A binder at this site has to cover a largely nonpolar helical surface while satisfying the acidic side chains and backbone groups around it. The target is a CdiI immunity protein domain-containing protein from Belnapia, and the binder is an 89-residue helical minibinder. However plausible, the structures and binding effects here are computed, not measured.

Target sequence: MAALYPHLAGFIQAWFHQDCDLDGDDAAIMAKVRQVTTPGERAVIAADIRRFLAGHRGSLADAAFLRHLEPDIDPSADGQPAAWLQEILRRLEES

Starting binder, the first baseline: SAIKELQKAVEEMREIVKNATDINTLKQRYLELKDYSIKLMKGDPGVAIIFQFFDELIMGAESLDTVKRRLVFLLSPLAWHLMLREESQ

In silico complex, binder last:
């Protein structure tokens, strides 16, 4: 299942686990990710996000998030992981 | 390659974490992994930076279960980092 979006799934599982708040909020986590990645590596994750969002719309994207990415937790605050992914995409593309 | 050697060490450490029964022995194995990883990957400062994120969380923990959990938090980003570096070569 993770094979469809391997870089995205690996990224979420690595950084957005059940105690990820020890690293801080989403902004703090993404700042740490930027310290240890290149722009090219971040672009590969972003491409997976774009492909995921293009292939799934509305409430289908939220169910597909759980099915395809198999996260330890729902990282969104409000049960809207597709909206959360759009925010993560914006943060990955910050310079 | 250094990346392959460290990937192997990470997987060995996952097994050590699963089977550990002594907090001080586990912390010592963590320190050995840290020193090995930083030395082996000296051309990739991201490895040392990942360990910096977790070092105090792991070494300051006072129960075996907490040390185990915090090691999982380290090993997942470290394995992910190595995968990205391997794919970039």
């Amino acid at each position: 299942m993770a094979a469809l979006y391997p870089h995205l799934a690996g990224f979420i599982q690595a950084w957005f686990h059940q105690d990820c708040d020890l690293d801080g909020d989403d902004a703090a986590i993404m700042a740490k990710v930027r310290q240890v990645t290149t722009p090219g590596e971040r672009a590969v994750i972003a491409a997976d996000i774009r492909r995921f969002l293009a292939g799934h719309r509305g409430s289908l994207a939220d169910a597909a998030f759980l099915r395809h990415l198999e996260p330890d937790i729902d990282p969104s605050a409000d049960g809207q992981p597709a909206a959360w992914l759009q925010e993560i995409l914006r943060r990955l593309e910050e310079s | 390659s250094a990346i392959k050697e460290l990937q192997k060490a990470v997987e060995e450490m996952r097994e050590i974490v699963k089977n550990a029964t002594d907090i001080n022995t586990l912390k010592q194995r963590y320190l050995e992994l840290k020193d090995y990883s930083i030395k082996l990957m000296k051309g990739d400062p991201g490895v040392a930076i990942i360990f910096q994120f977790f070092d105090e969380l792991i070494m300051g923990a006072e129960s075996l279960d907490t040390v185990k959990r915090r090691l999982v938090f380290l090993l997942s980003p470290l394995a992910w980092h190595l995968m990205l570096r391997e794919e970039s070569q």

## Variant 1: W80F, R85H

Both swaps lie on binder helix 4. Trp80 covers target Gly10, Phe11, Ala14, Trp15 and Thr37, and Arg85 forms a salt bridge with target Glu41. The calculation has no clear preference, so the baseline stays. Phe80 trades target Trp15 and Thr37 for Ile45, while His85 hydrogen-bonds to Glu41. The swaps may be neutral or may cancel.

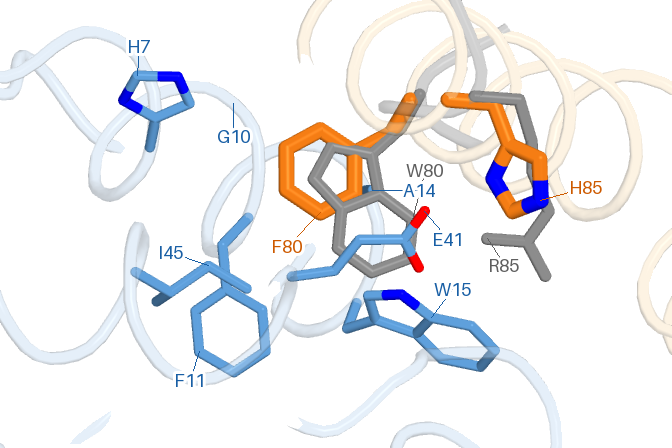
W80F and R85H, with old side chains gray, new ones orange, and target residues including Phe11, Trp15 and Glu41 blue. Only one of the repeated predictions is pictured each time, with dashes for its possible hydrogen bonds; a bond that most other predictions lack is treated as absent in the text.

## Variant 2: I49A, M83V

Ile49, on binder helix 3, rests against target Val36; Met83, on helix 4, grazes target His7. This variant is a far poorer predicted binder and is dropped. It cannot be placed reliably on the target. Lost nonpolar cover over Val36 could contribute, but neither swap is isolated.

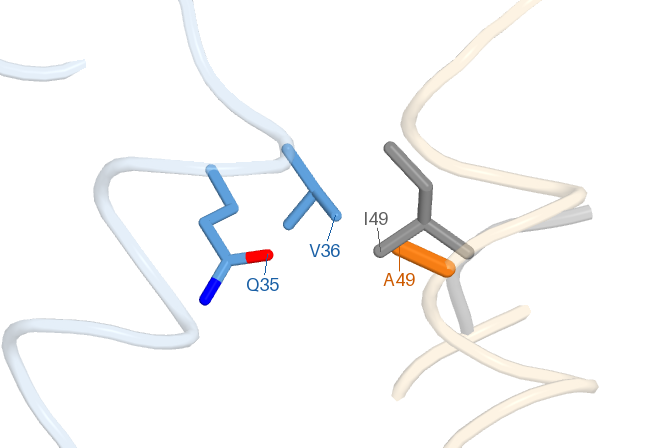
I49A near target Gln35 and Val36, with the variant overlaid on the baseline pose.

## Variant 3: I49V

This swap trims one carbon from binder Ile49, beside target Val36. Predicted stability is about unchanged, and Ile49 stays. Valine still reaches Val36, suggesting that the extra carbon adds little.

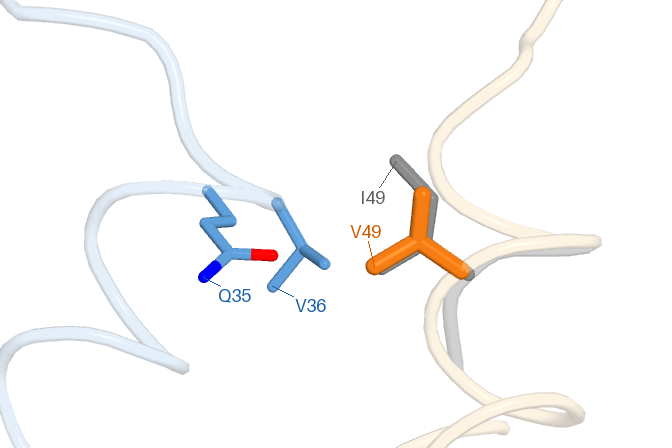
I49V beside target Gln35 and Val36.

## Variant 4: F73Y, L84M

On binder helix 4, Phe73 meets target His17, Asp19 and Leu22, and Leu84 meets target Glu41. The pair is favored by the calculation and becomes the baseline. Tyr73 adds a hydrogen bond to the backbone of target Cys20, flexible Met84 also reaches target His7, and binder Ser76 settles against target Ala14. Either swap could supply the gain.

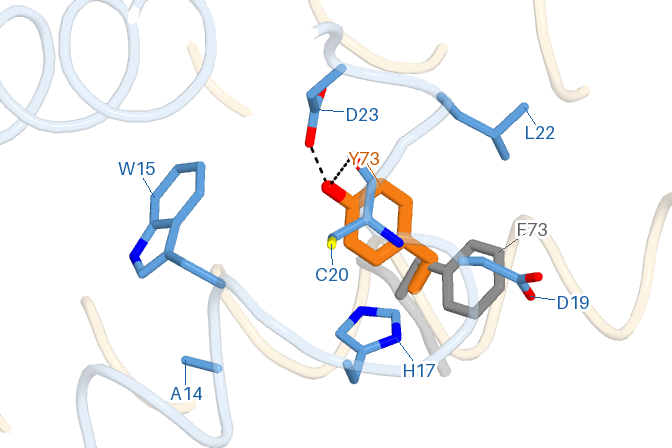
F73Y among target His17, Asp19, Cys20 and Leu22.

## Variant 5: I49Y, P77Q

Binder Ile49, against target Val36, becomes aromatic, while Pro77, on helix 4 against target Trp15, becomes polar. The swaps are predicted to destabilize the complex greatly and are discarded. No dependable bound arrangement emerges, so contacts cannot explain the loss.

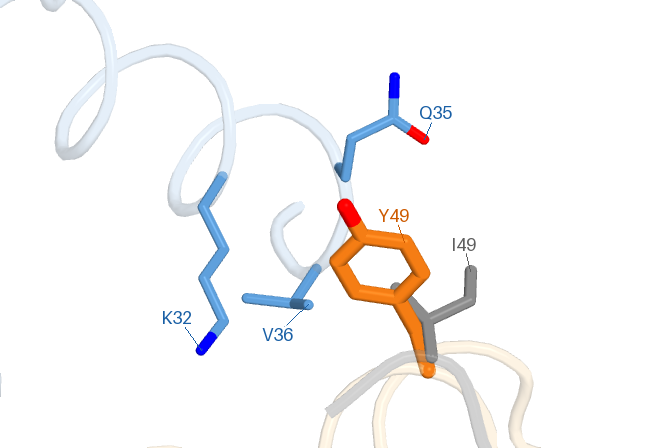
I49Y near target Lys32, Gln35 and Val36.

## Variant 6: I49V

Binder Ile49, still touching target Val36, is shortened again, now alongside Tyr73 and Met84. The score is about level, and the baseline holds. Val49 keeps the contact, and binder Tyr73 slips off target Leu22 at no evident cost.

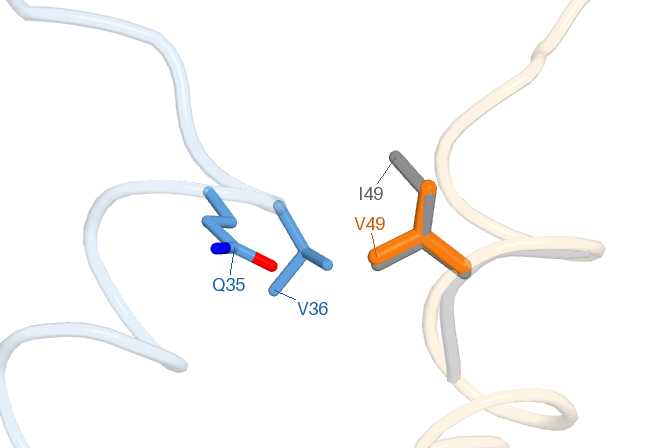
I49V next to target Gln35 and Val36.

## Variant 7: W80F

Binder Trp80 now spans target Gly10, Phe11, Ala14, Trp15, Thr37 and Ile45. Phenylalanine is superior by the score and is carried forward. It gives up Trp15 and Thr37, while binder Met84 gains target Val44. The smaller ring may let the helix seat better. In hindsight, R85H may have masked this benefit in variant 1, although that baseline differed.

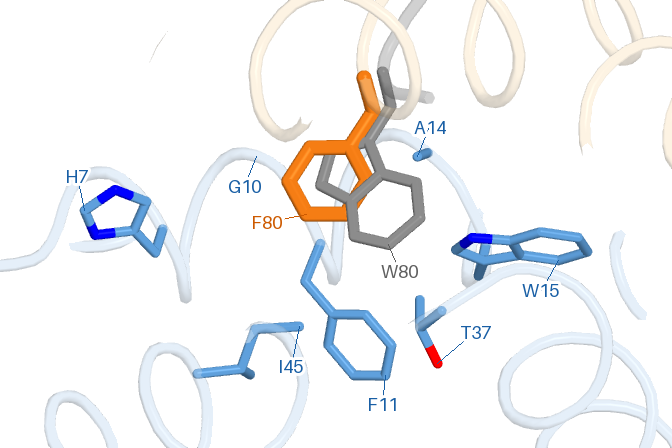
W80F among target Gly10, Phe11, Ala14, Trp15 and Ile45.

## Variant 8: S76K

Ser76, on binder helix 4, only brushes target Gln13 and Ala14. Lysine is predicted to stabilize the complex and joins the baseline. It lies against Ala14 and forms a salt bridge with target Asp72, so its reach and positive charge probably both help.

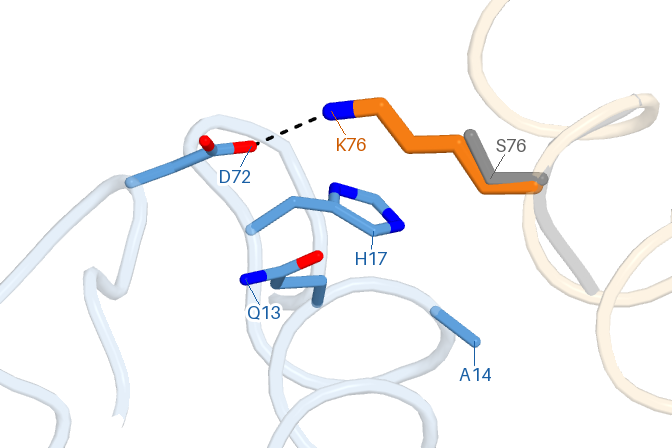
S76K with target Gln13, Ala14 and Asp72.

## Variant 9: I49T, R85Y

Binder Ile49 touches target Val36; binder Arg85 hydrogen-bonds to that residue's backbone and pairs with target Glu41. The variant is strongly disfavored by the calculation and is set aside. Thr49 keeps its contact, but Tyr85 loses both polar links. That loss is a likely cause, though a hydroxyl beside nonpolar Val36 may also cost something.

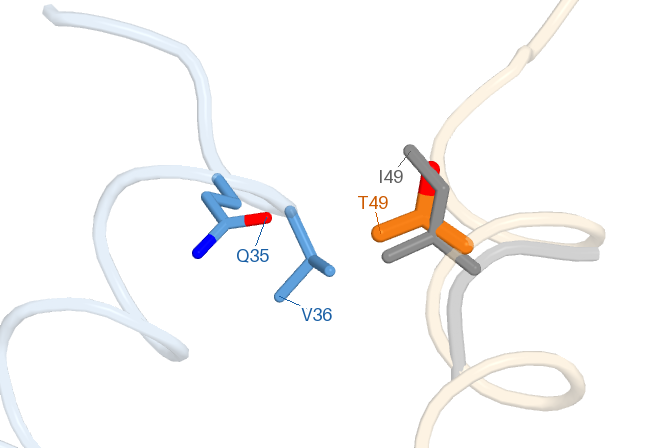
I49T beside target Gln35 and Val36.

## Variant 10: Y73F

Binder Tyr73 currently lies against target His17 and Asp19 and hydrogen-bonds to Gln18. Removing its hydroxyl gives a comparable predicted binder, and tyrosine stays. Phe73 regains target Leu22, and binder Lys76 picks up His17, perhaps offsetting the lost bond. This hints that L84M mattered more in variant 4.

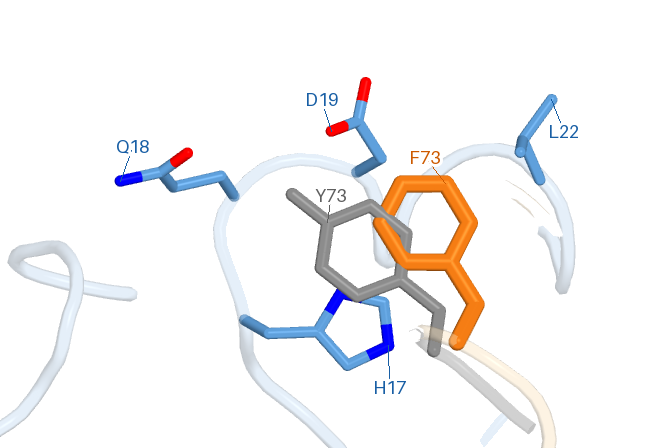
Y73F among target His17, Gln18, Asp19 and Leu22.

## Variant 11: R69N, K76T

On binder helix 4, Arg69 pairs with target Asp19, and Lys76 with target Asp72 while touching Ala14. The variant is inferior by the score and is not kept. Asn69 finds no lasting partner, and Thr76 retains only Ala14. Losing two salt bridges probably explains the drop, in unknown shares.

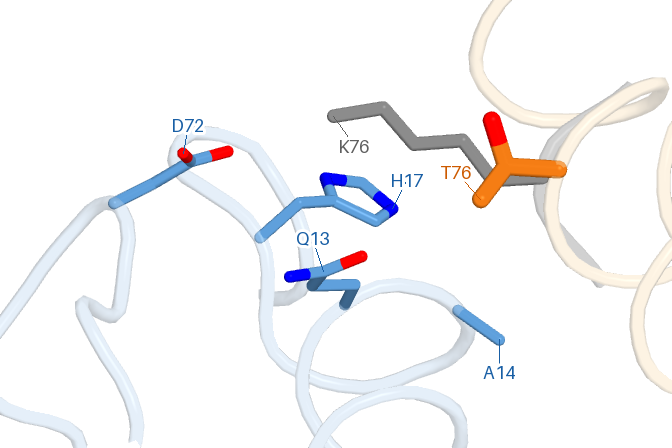
K76T with target Gln13, Ala14 and Asp72.

## Variant 12: P77A, R85L

Binder Pro77 sits against target Trp15, and binder Arg85 holds target Glu41 and the Val36 backbone. A large destabilization is predicted, so the baseline stands. Ala77 and Leu85 merely skim target Ala14 and Glu41, respectively. Lost packing and charge pairing apparently outweigh new contacts elsewhere, including a salt bridge from binder Arg70 to target Asp19.

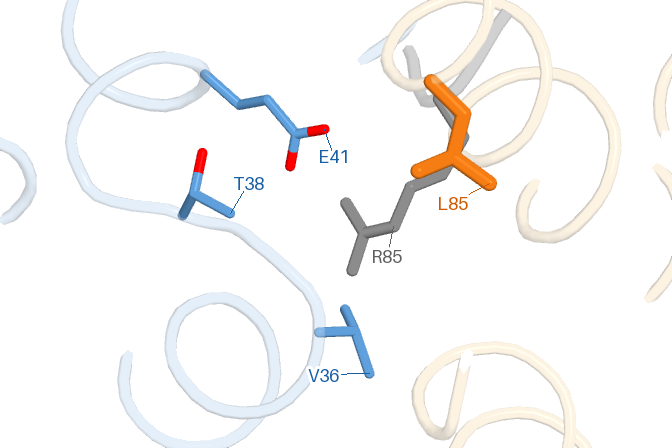
R85L near target Val36, Thr38 and Glu41.

## Variant 13: F53Q

Phe53, on binder helix 3, nestles among target Trp15, Lys32, Gln35 and Val36. Glutamine makes a poorer predicted binder and is rejected. It only grazes target Leu22, Asp23 and Lys32, and binder Ile50 loses Val36. A polar amide seems unable to replace the ring's broad nonpolar face.

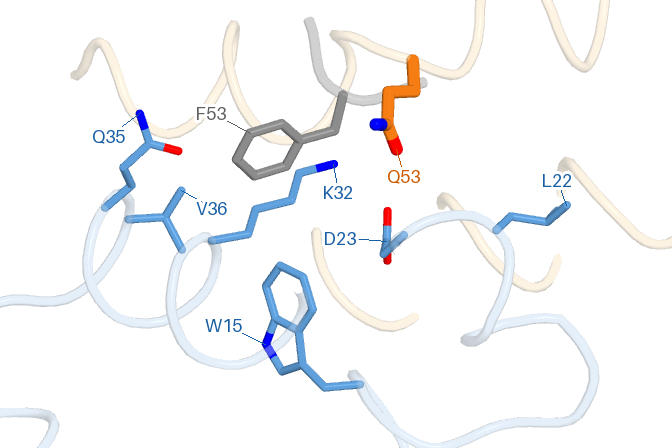
F53Q among target Trp15, Lys32, Gln35 and Val36.

## Variant 14: N24E, F80W

Asn24, on binder helix 2, has no persistent target contact; binder Phe80 covers target Gly10, Phe11, Ala14 and Ile45. The calculation disfavors the pair, and neither is kept. Glu24 remains unengaged. Trp80 regains target Trp15 and Thr37, but binder Met84 and Glu87 lose packing against target Val44 and His7, respectively. As in variant 7, the larger ring seems to cost its neighbors, though N24E could contribute.

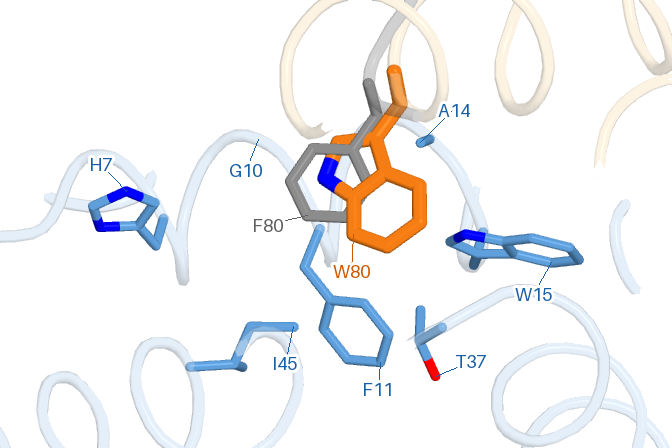
F80W among target Phe11, Ala14, Trp15, Thr37 and Ile45.

## Variant 15: K76R, P77I

Binder Lys76 touches target Ala14 and pairs with Asp72, while binder Pro77 meets target Trp15. The result is a better predicted binder and the new baseline. Arg76 keeps the salt bridge and hydrogen-bonds to the backbone of target Gln13; Ile77 covers both Ala14 and Trp15. Replacing proline may also regularize the helix, but the swaps' contributions cannot be separated.

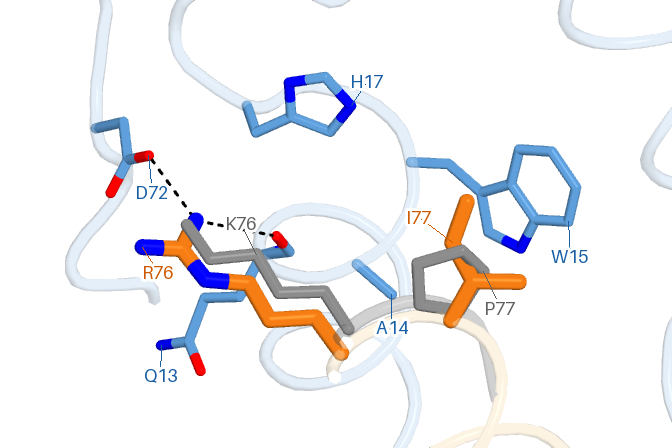
K76R and P77I with target Gln13, Ala14, Trp15 and Asp72.

## Variant 16: I77Y, R85N

Binder Ile77 covers target Ala14 and Trp15, and binder Arg85 links target Glu41 and the Val36 backbone. By the score this variant is far inferior, and it is dropped. Tyr77 keeps both contacts and adds hydrogen bonds to target His17 and Asp23, while Asn85 hardly reaches Glu41. Losing arginine is again a plausible cause, though tyrosine's bulk may also hurt.

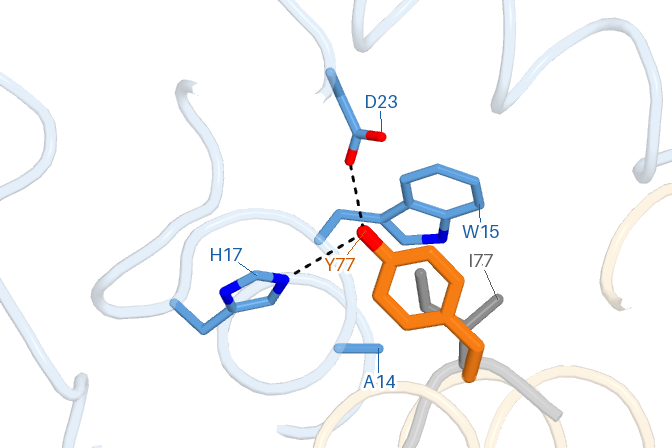
I77Y among target Ala14, Trp15, His17 and Asp23.

## Variant 17: I77M

An unbranched side chain replaces binder Ile77 over target Ala14 and Trp15. The swap is neither favored nor disfavored by the calculation, so isoleucine stays. Met77 keeps only Trp15, and binder Tyr73 loses a hydrogen bond to target Asp19. Nonpolar cover of Trp15 may be sufficient here.

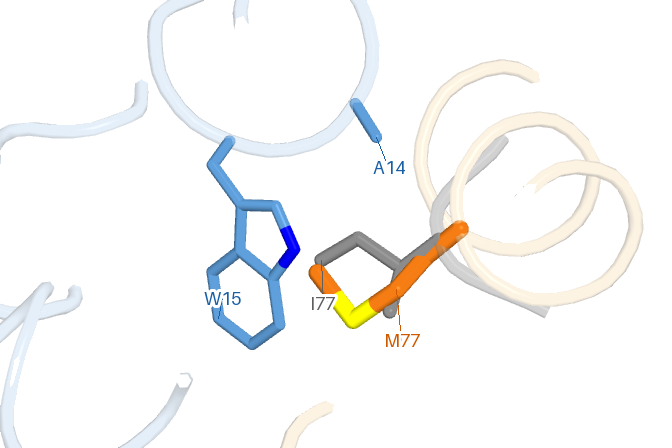
I77M beside target Ala14 and Trp15.

## What the predictions favor

The best design is variant 15, which differs from the start by F73Y, S76R, P77I, W80F and L84M. It is a far better predicted binder than the start, with a confidently modelled interface.

Final sequence: SAIKELQKAVEEMREIVKNATDINTLKQRYLELKDYSIKLMKGDPGVAIIFQFFDELIMGAESLDTVKRRLVYLLRILAFHLMMREESQ

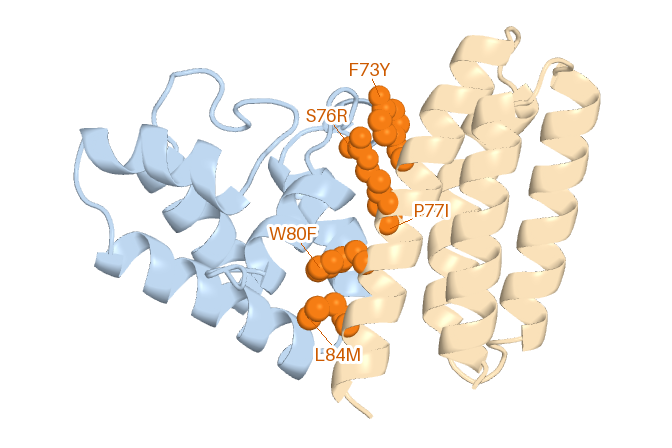
The final complex, with the target pale blue, the binder pale orange, and side chains that differ from the start as orange spheres.

The predictions favor a nonpolar center with well-matched side chains. Binder Phe53 lies against target Trp15 and Val36, and Phe80 is preferred to tryptophan over target Gly10, Phe11 and Ala14. Binder position 49 accepts isoleucine or valine, 77 isoleucine or methionine, and 73 tyrosine or phenylalanine, while Met84 reaches target His7 and Val44. Binder Ile50, His81 and Glu87 also make contacts but are untested.

Around that center, the predictions favor long, positive binder side chains facing the target's acids: Arg69 at Asp19, Arg76 or Lys76 at Asp72, and Arg85 at Glu41. They argue against glutamine at binder position 53 and against giving up those salt bridges. Every variant with tyrosine, leucine or asparagine at 85, or alanine, threonine or tyrosine at 49, is strongly disfavored, although each carries a second swap that may share the blame.